# Side-chain replacements in a nanobody against a Bacteroidota RNA-binding protein

The target was an RNA-binding protein from Bacteroidota.

Target sequence, possibly a single domain of the protein: MRIHISNLHSNMLESDLQRLFSSYGEVEDVELVRDKLNNRSHGRAYVKMPVSGQAELAVSGLNGMVLQGKKIAVEQVMYDPVPHSSWSHTRDM

Starting nanobody (VHH), numbered sequentially along the chain: QVQLQESGGGLVQAGSSLRLACAATGSISRIVNIGWYRQAPGKQRGMVAIIVAGFMPSYADSVKGRFTISRDNAKNTVYLQMNSLKPEDTATYYCHAKAIYRSGSYLALVDYWGQGTQVTVSS

Folding the sequences together gives this model.
């Protein structure tokens, strides 16, 4: 199950998100969305949790929580978050 | 189950300090966050300070720089040090814990609240 997080403080790291979600269960992958030019966070991330019951609990427990002064949004997503700009250089078409 | 008991409230003058304590007992190993909320008469209950393990504590803007939350794991107690108290800080202060409840394969999140402790700050 993929989870999208938004409104993260710009200082958030993948390791912080790993630790946060690991309180709810097994975390398979964490990807922090970053600006390619300066490597700064856009305040968005994706987390993959293989056990759906644990993932649902994490969404319910974390959505709307204030973390580092910001109220985060956490929701289940069903699609790949690959950035649009990477499609202009693909060879598969 | 988790039980939360607050203490340390009272009537103080503006500019004074108080220290609140919240003792946690029961199934405390499943707590995912713990902190303090407050409610003044006629207002909604609002967050004051929260501890999430591995993170710097979070504070409401109105208390930043004046209040400090801390945890003593050996005593299973969370403290709220309140400095430079203002009449606007007058409220009932509640300890809150969010914990994972497990029964067999069933998992749920449960919110636990203390009974509250009154803080009154006179001008």
């Amino acid at each position: 199950m993929r989870i999208h997080i938004s409104n993260l403080h710009s200082n958030m790291l993948e390791s912080d998100l790993q630790r946060l979600f690991s309180s709810y269960g097994e975390v398979e992958d964490v990807e922090l969305v970053r600006d390619k030019l300066n490597n700064r966070s856009h305040g968005r991330a994706y987390v993959k949790m293989p056990v759906s019951g644990q993932a649902e609990l994490a969404v319910s427990g974390l959505n709307g929580m204030v973390l580092q002064g910001k109220k985060i949004a956490v929701e289940q997503v069903m699609y790949d978050p690959v950035p649009h700009s990477s499609w202009s250089h693909t060879r598969d078409m | 189950q988790v039980q939360l008991q607050e203490s340390g409230g009272g009537l103080v003058q503006a500019g004074s300090s108080l220290r609140l304590a919240c003792a946690a007992t029961g199934s405390i190993s499943r707590i995912v966050n713990i902190g303090w909320y407050r409610q003044a008469p006629g207002k909604q209950r609002g967050m004051v300070a929260i501890i999430v393990a591995g993170f710097m504590p979070s504070y409401a803007d109105s208390v930043k720089g004046r209040f400090t939350i801390s945890r003593d794991n050996a005593k299973n107690t969370v403290y709220l040090q309140m400095n430079s108290l203002k009449p606007e800080d007058t409220a009932t202060y509640y300890c809150h814990a969010k914990a994972i409840y497990r029964s067999g394969s069933y998992l749920a999140l449960v919110d636990y609240w203390g009974q509250g402790t009154q803080v009154t700050v006179s001008s």

Every structure and every effect on binding described here was computed, and none was measured.

## CDR3 and the target helices

The first trial, I100->W in the binder's CDR3, was predicted to impair binding severely relative to the starting design, which served as the reference. I100 had packed against Y24 and L57 of the target, both helical residues. With tryptophan, the complex could not be modelled with confidence, possibly because the broad indole ring did not fit where the isoleucine had rested.

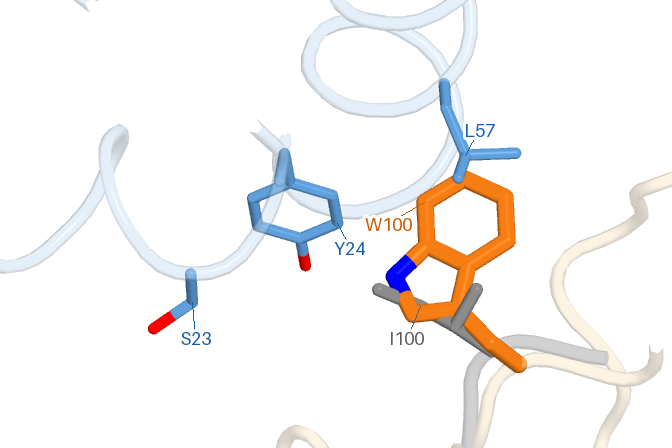
I100->W laid onto the earlier design's pose near target S23, Y24 and L57, with the old side chain in gray, the new one in orange and target residues in blue. Only one of the repeated predictions is pictured each time, with dashes for its possible hydrogen bonds; the text counts only contacts that most of the models share.

Further along CDR3, L107->A left predicted binding essentially unchanged. The leucine had only grazed target Q54 and L57, and alanine kept a faint contact with L57, while binder I100 lost its packing on that residue. The leucine side chain apparently contributed little, and the reference was retained.

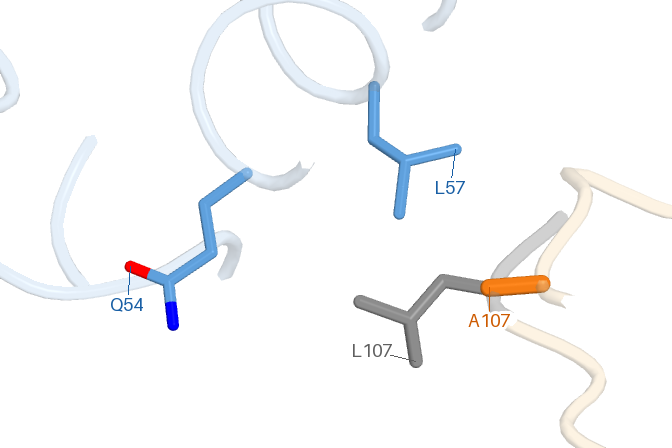
L107->A beside target Q54 and L57.

With I100->D, the nanobody was expected to be a much weaker binder. Packing on target Y24 and L57 gave way to a complex with no reliable orientation. Aspartate is short and charged, and burying it against these side chains would probably cost hydration while returning little hydrophobic contact.

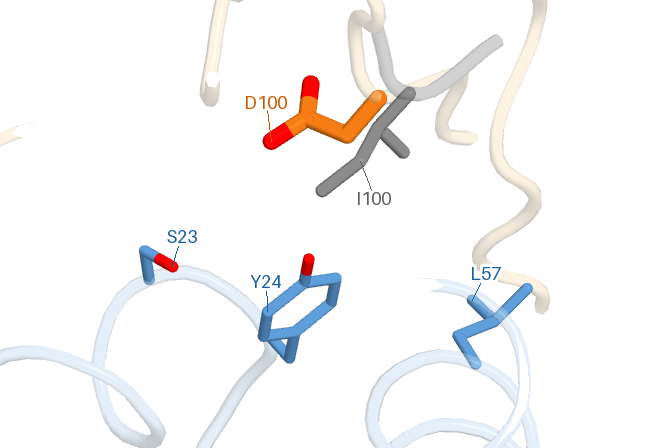
I100->D with target S23, Y24 and L57.

The CDR3 replacement K98->R came out level with the reference in the prediction. Lysine had lain just within reach of target G61, whereas arginine formed a hydrogen bond to its backbone. The bond brought no evident advantage, perhaps because water could satisfy the same groups, and arginine was not adopted.

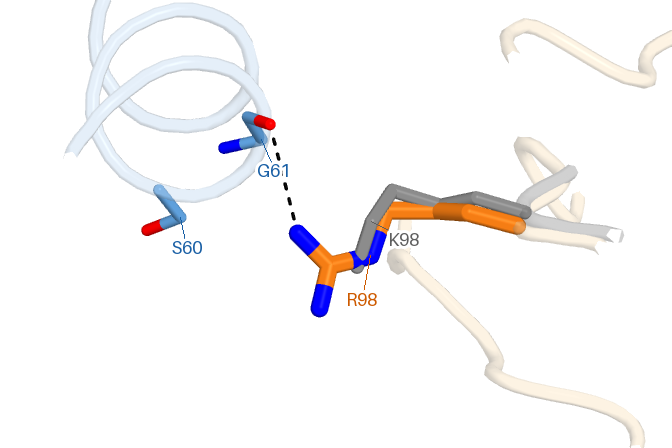
K98->R near target S60 and G61.

A108->F, also in CDR3, was predicted to bind about as well as the reference. Despite its size, phenylalanine made only the marginal contact with target L57 that alanine had made. Elsewhere, binder R30 gained a hydrogen bond to the backbone of target S23, and binder L109 lost its packing on Y24. These changes may have offset each other, and A108 was kept.

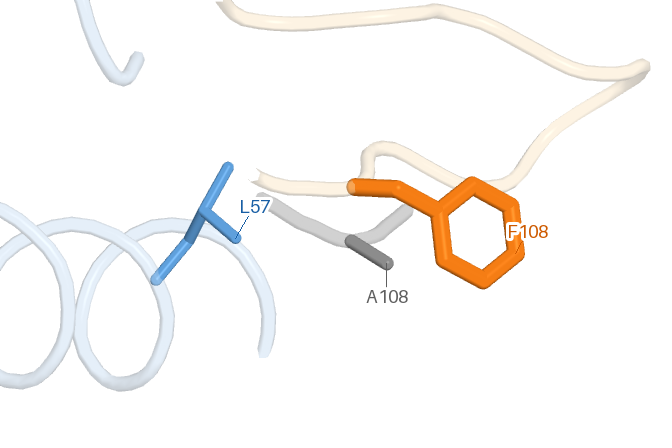
A108->F next to target L57.

For L107->W, the prediction showed no appreciable change in binding. Tryptophan packed against target Q54 and L57, which leucine had merely brushed, but binder I100 again lost contact with L57. Since both a small and a large side chain were tolerated, position 107 appeared to be a permissive margin of the interface. The reference stayed the same.

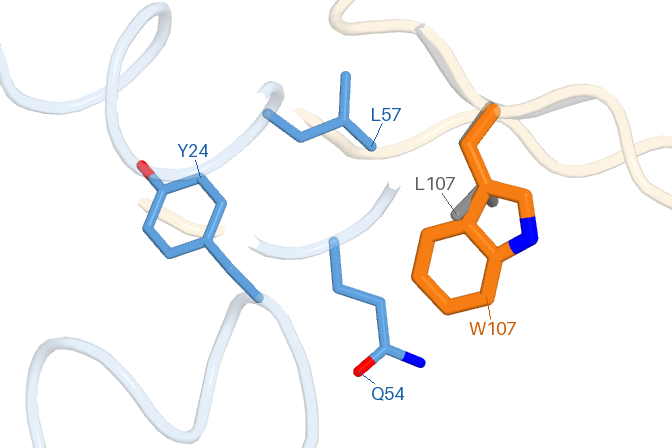
L107->W among target Y24, Q54 and L57.

The replacement L109->F was predicted to weaken binding greatly. This CDR3 leucine had lain against target Y24, L57, S60 and G61, and the phenylalanine variant yielded no dependable model of the complex. Glycine lets a neighbouring side chain come close to a helix backbone, and a larger, rigid ring may have been unable to follow that contour.

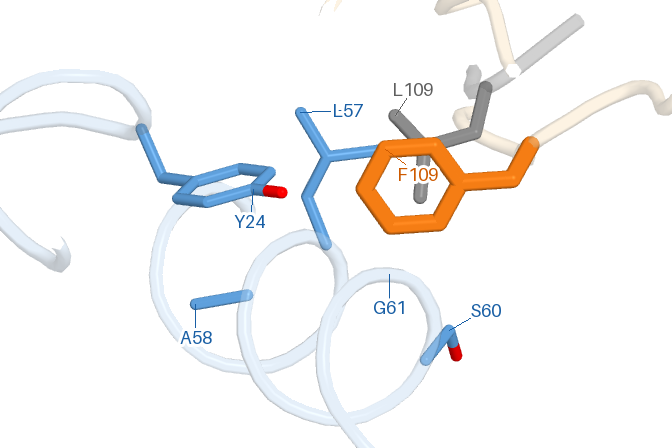
L109->F with target Y24, L57, A58, S60 and G61.

I100->Y came out far behind in the prediction. The isoleucine's contacts with target Y24 and L57 were not replaced by any credible binding arrangement. Together with the tryptophan and aspartate results, this suggested a site suited to a compact aliphatic side chain. The starting design remained the reference.

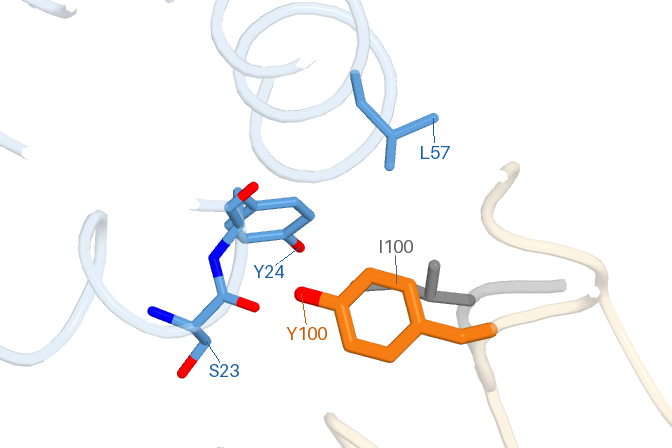
I100->Y laid onto the earlier design's pose, with target S23, Y24 and L57.

## CDR2 between the target's helix and strand

In CDR2, F55->V was predicted to improve binding, and the variant became the reference. Phenylalanine had packed on target M12, D16, L20 and L67, whereas valine rested against R19, whose long side chain offers a nonpolar stretch below its charged tip. Binder V32 gained packing on target S23, and binder A53 on R19 and L20.

Other contacts disappeared: the packing of framework M47 on target V66, the backbone hydrogen bond from binder G54 to R19, and the bond from binder S58 to the backbone of Q68. Such widespread change suggested that the nanobody had settled differently against the helix carrying R19. The gain may have come from this repositioning more than from valine itself.

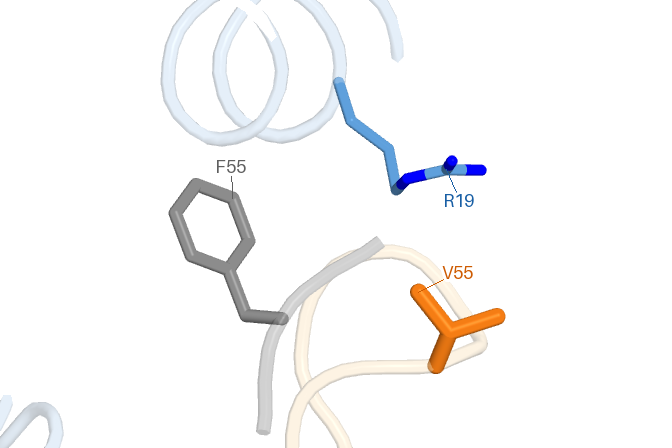
F55->V beside target R19, with the old binder laid onto the new pose.

Made on this new reference, S58->G in CDR2 was predicted to bind worse and was discarded. The serine had by then been hydrogen-bonded to the backbone of V66, in a target strand. Glycine made no persistent contact, and binder A53 also lost its packing on R19. Removing the hydroxyl and making the backbone more flexible plausibly loosened the loop's hold on the strand.

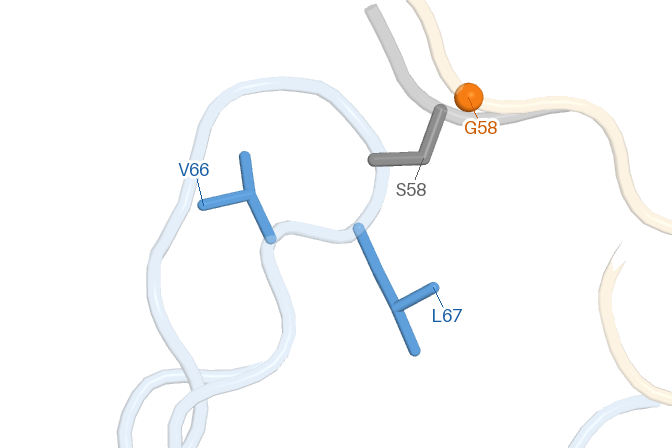
S58->G alongside target V66 and L67.

## The three loops across the binding face

In CDR3, I100->V was predicted to weaken binding. Valine still packed on target L57 but no longer reached Y24. In CDR2, M56 gained contact with target Q68, while A53 and V55 both lost R19. The penalty was milder than those seen earlier with aromatic or charged residues, consistent with valine having suitable chemistry but being one carbon too short to bridge Y24 and L57. Isoleucine was retained.

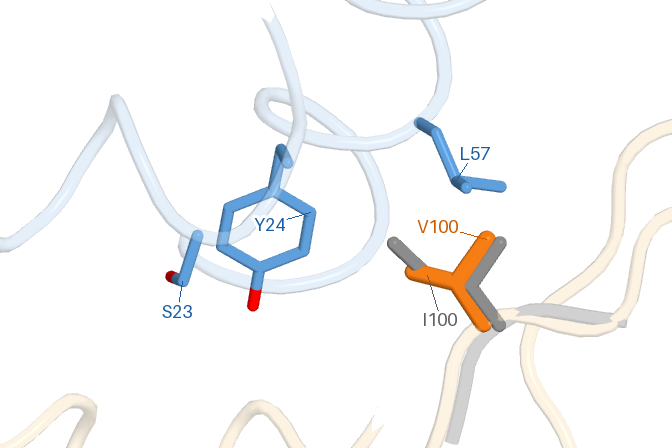
I100->V with target S23, Y24 and L57.

The CDR1 replacement V32->K was expected to give a far weaker binder. Valine had packed against target S23 and Y24, and with lysine the nanobody could not be placed reliably. A long, charged side chain was probably a poor match for this close contact with the helix.

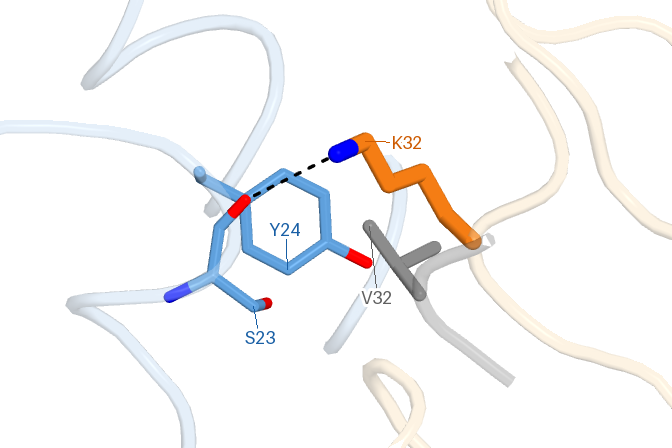
V32->K near target S23 and Y24.

P57->L in CDR2 made little difference to predicted binding and was not carried forward. Neither proline nor leucine touched the target consistently. The adjacent binder M56 gained packing on target M12, and binder A53 lost R19, so the replacement seemed to adjust the loop without a net benefit.

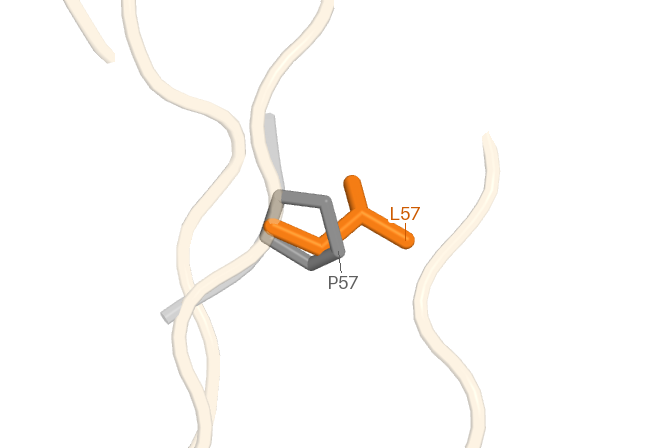
P57->L, with no target residue close enough to be drawn.

V32->L was predicted to impair binding sharply. The valine's packing on target S23 and Y24 had no trustworthy counterpart in the variant, whose position remained uncertain. Leucine is hydrophobic too, but it is longer and branches further from the backbone, so shape probably mattered here as well as polarity.

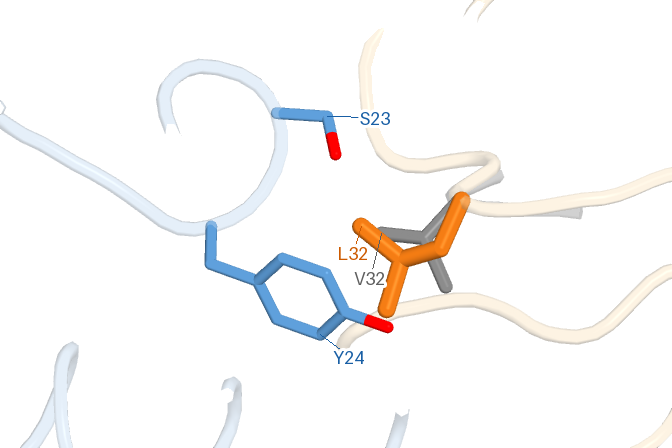
V32->L beside target S23 and Y24.

At the next CDR1 position, N33->W was predicted to bind much worse. Asparagine had made only a glancing contact with target M65, and no convincing complex emerged with tryptophan. The loss of so slight a contact did not explain the result. The indole may have crowded the interface or disturbed the loop.

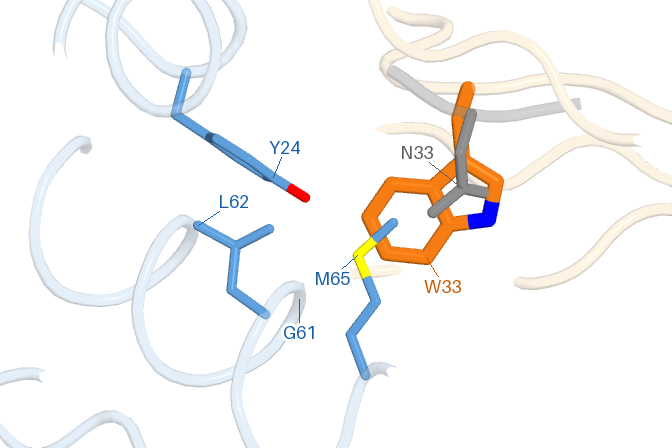
N33->W with target Y24, G61, L62 and M65.

V32->T fell far behind the reference in the prediction. Threonine closely resembles valine in shape, with a hydroxyl in place of a methyl, yet the packing on target S23 and Y24 gave way to an ill-defined complex. Taken with lysine and leucine, this implied that the position needed both small size and a nonpolar surface. The reference still differed from the start only by F55->V.

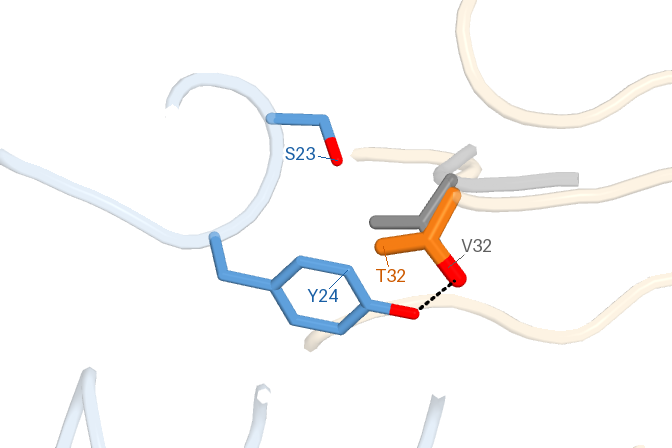
V32->T next to target S23 and Y24.

The CDR2 replacement V55->Y was predicted to strengthen binding, and it became the new reference. Tyrosine preserved the valine's packing on target R19 and added hydrogen bonds to both the side chain and the backbone of D16. Binder M56 gained packing on target M12, while binder V52 lost L67 and A53 lost R19.

Because tyrosine is slightly larger than the original phenylalanine, the earlier gain with valine was unlikely to reflect a simple need for less bulk. Both favourable replacements packed on R19, and tyrosine probably did better still because it also provided a polar partner for D16.

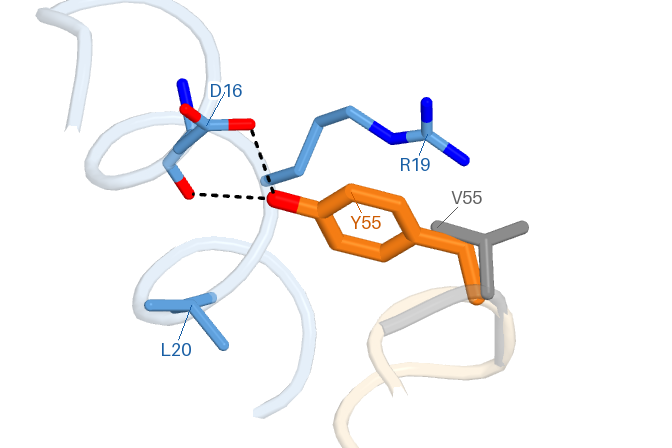
V55->Y with target D16, R19 and L20.

## What the target asks of a binder

The best design overall carried the single net replacement F55->Y, reached by way of valine. It was predicted to bind far better than the starting nanobody, although its interface was modelled with only moderate confidence.

Final sequence: QVQLQESGGGLVQAGSSLRLACAATGSISRIVNIGWYRQAPGKQRGMVAIIVAGYMPSYADSVKGRFTISRDNAKNTVYLQMNSLKPEDTATYYCHAKAIYRSGSYLALVDYWGQGTQVTVSS

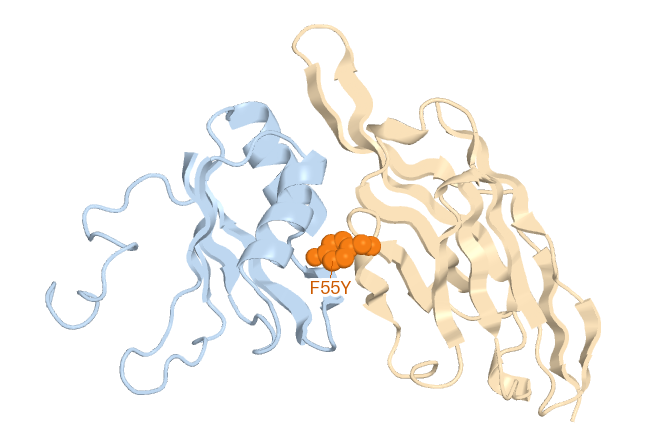
The whole final complex, with the target in pale blue, the binder in pale orange and the side chain that differs from the start as orange spheres.

The predictions favoured closely fitted aliphatic side chains around target Y24: valine at binder position 32 against S23 and Y24, isoleucine at 100 bridging Y24 and L57, and leucine at 109 against Y24 and S60. In CDR2, they favoured tyrosine at 55, lying on R19 and hydrogen-bonding to D16, and serine at 58, bonded to the V66 backbone. Binder V52, A53 and M56 supplied further packing, between them covering target M12, D16, L20, M65 and L67, but were never varied.

The predictions argued against aromatic rings at binder positions 100 and 109, tryptophan at 33, charge at 32 or 100, and glycine at 58. Even conservative replacements were unfavourable at 32 and 100. Positions 57, 98, 107 and 108 tolerated the replacements tried, but added bulk or contacts there brought no predicted gain. Overall, the models favoured preserving the snug nonpolar fit around target Y24 while engaging D16 and R19 with a side chain able both to pack and to form hydrogen bonds.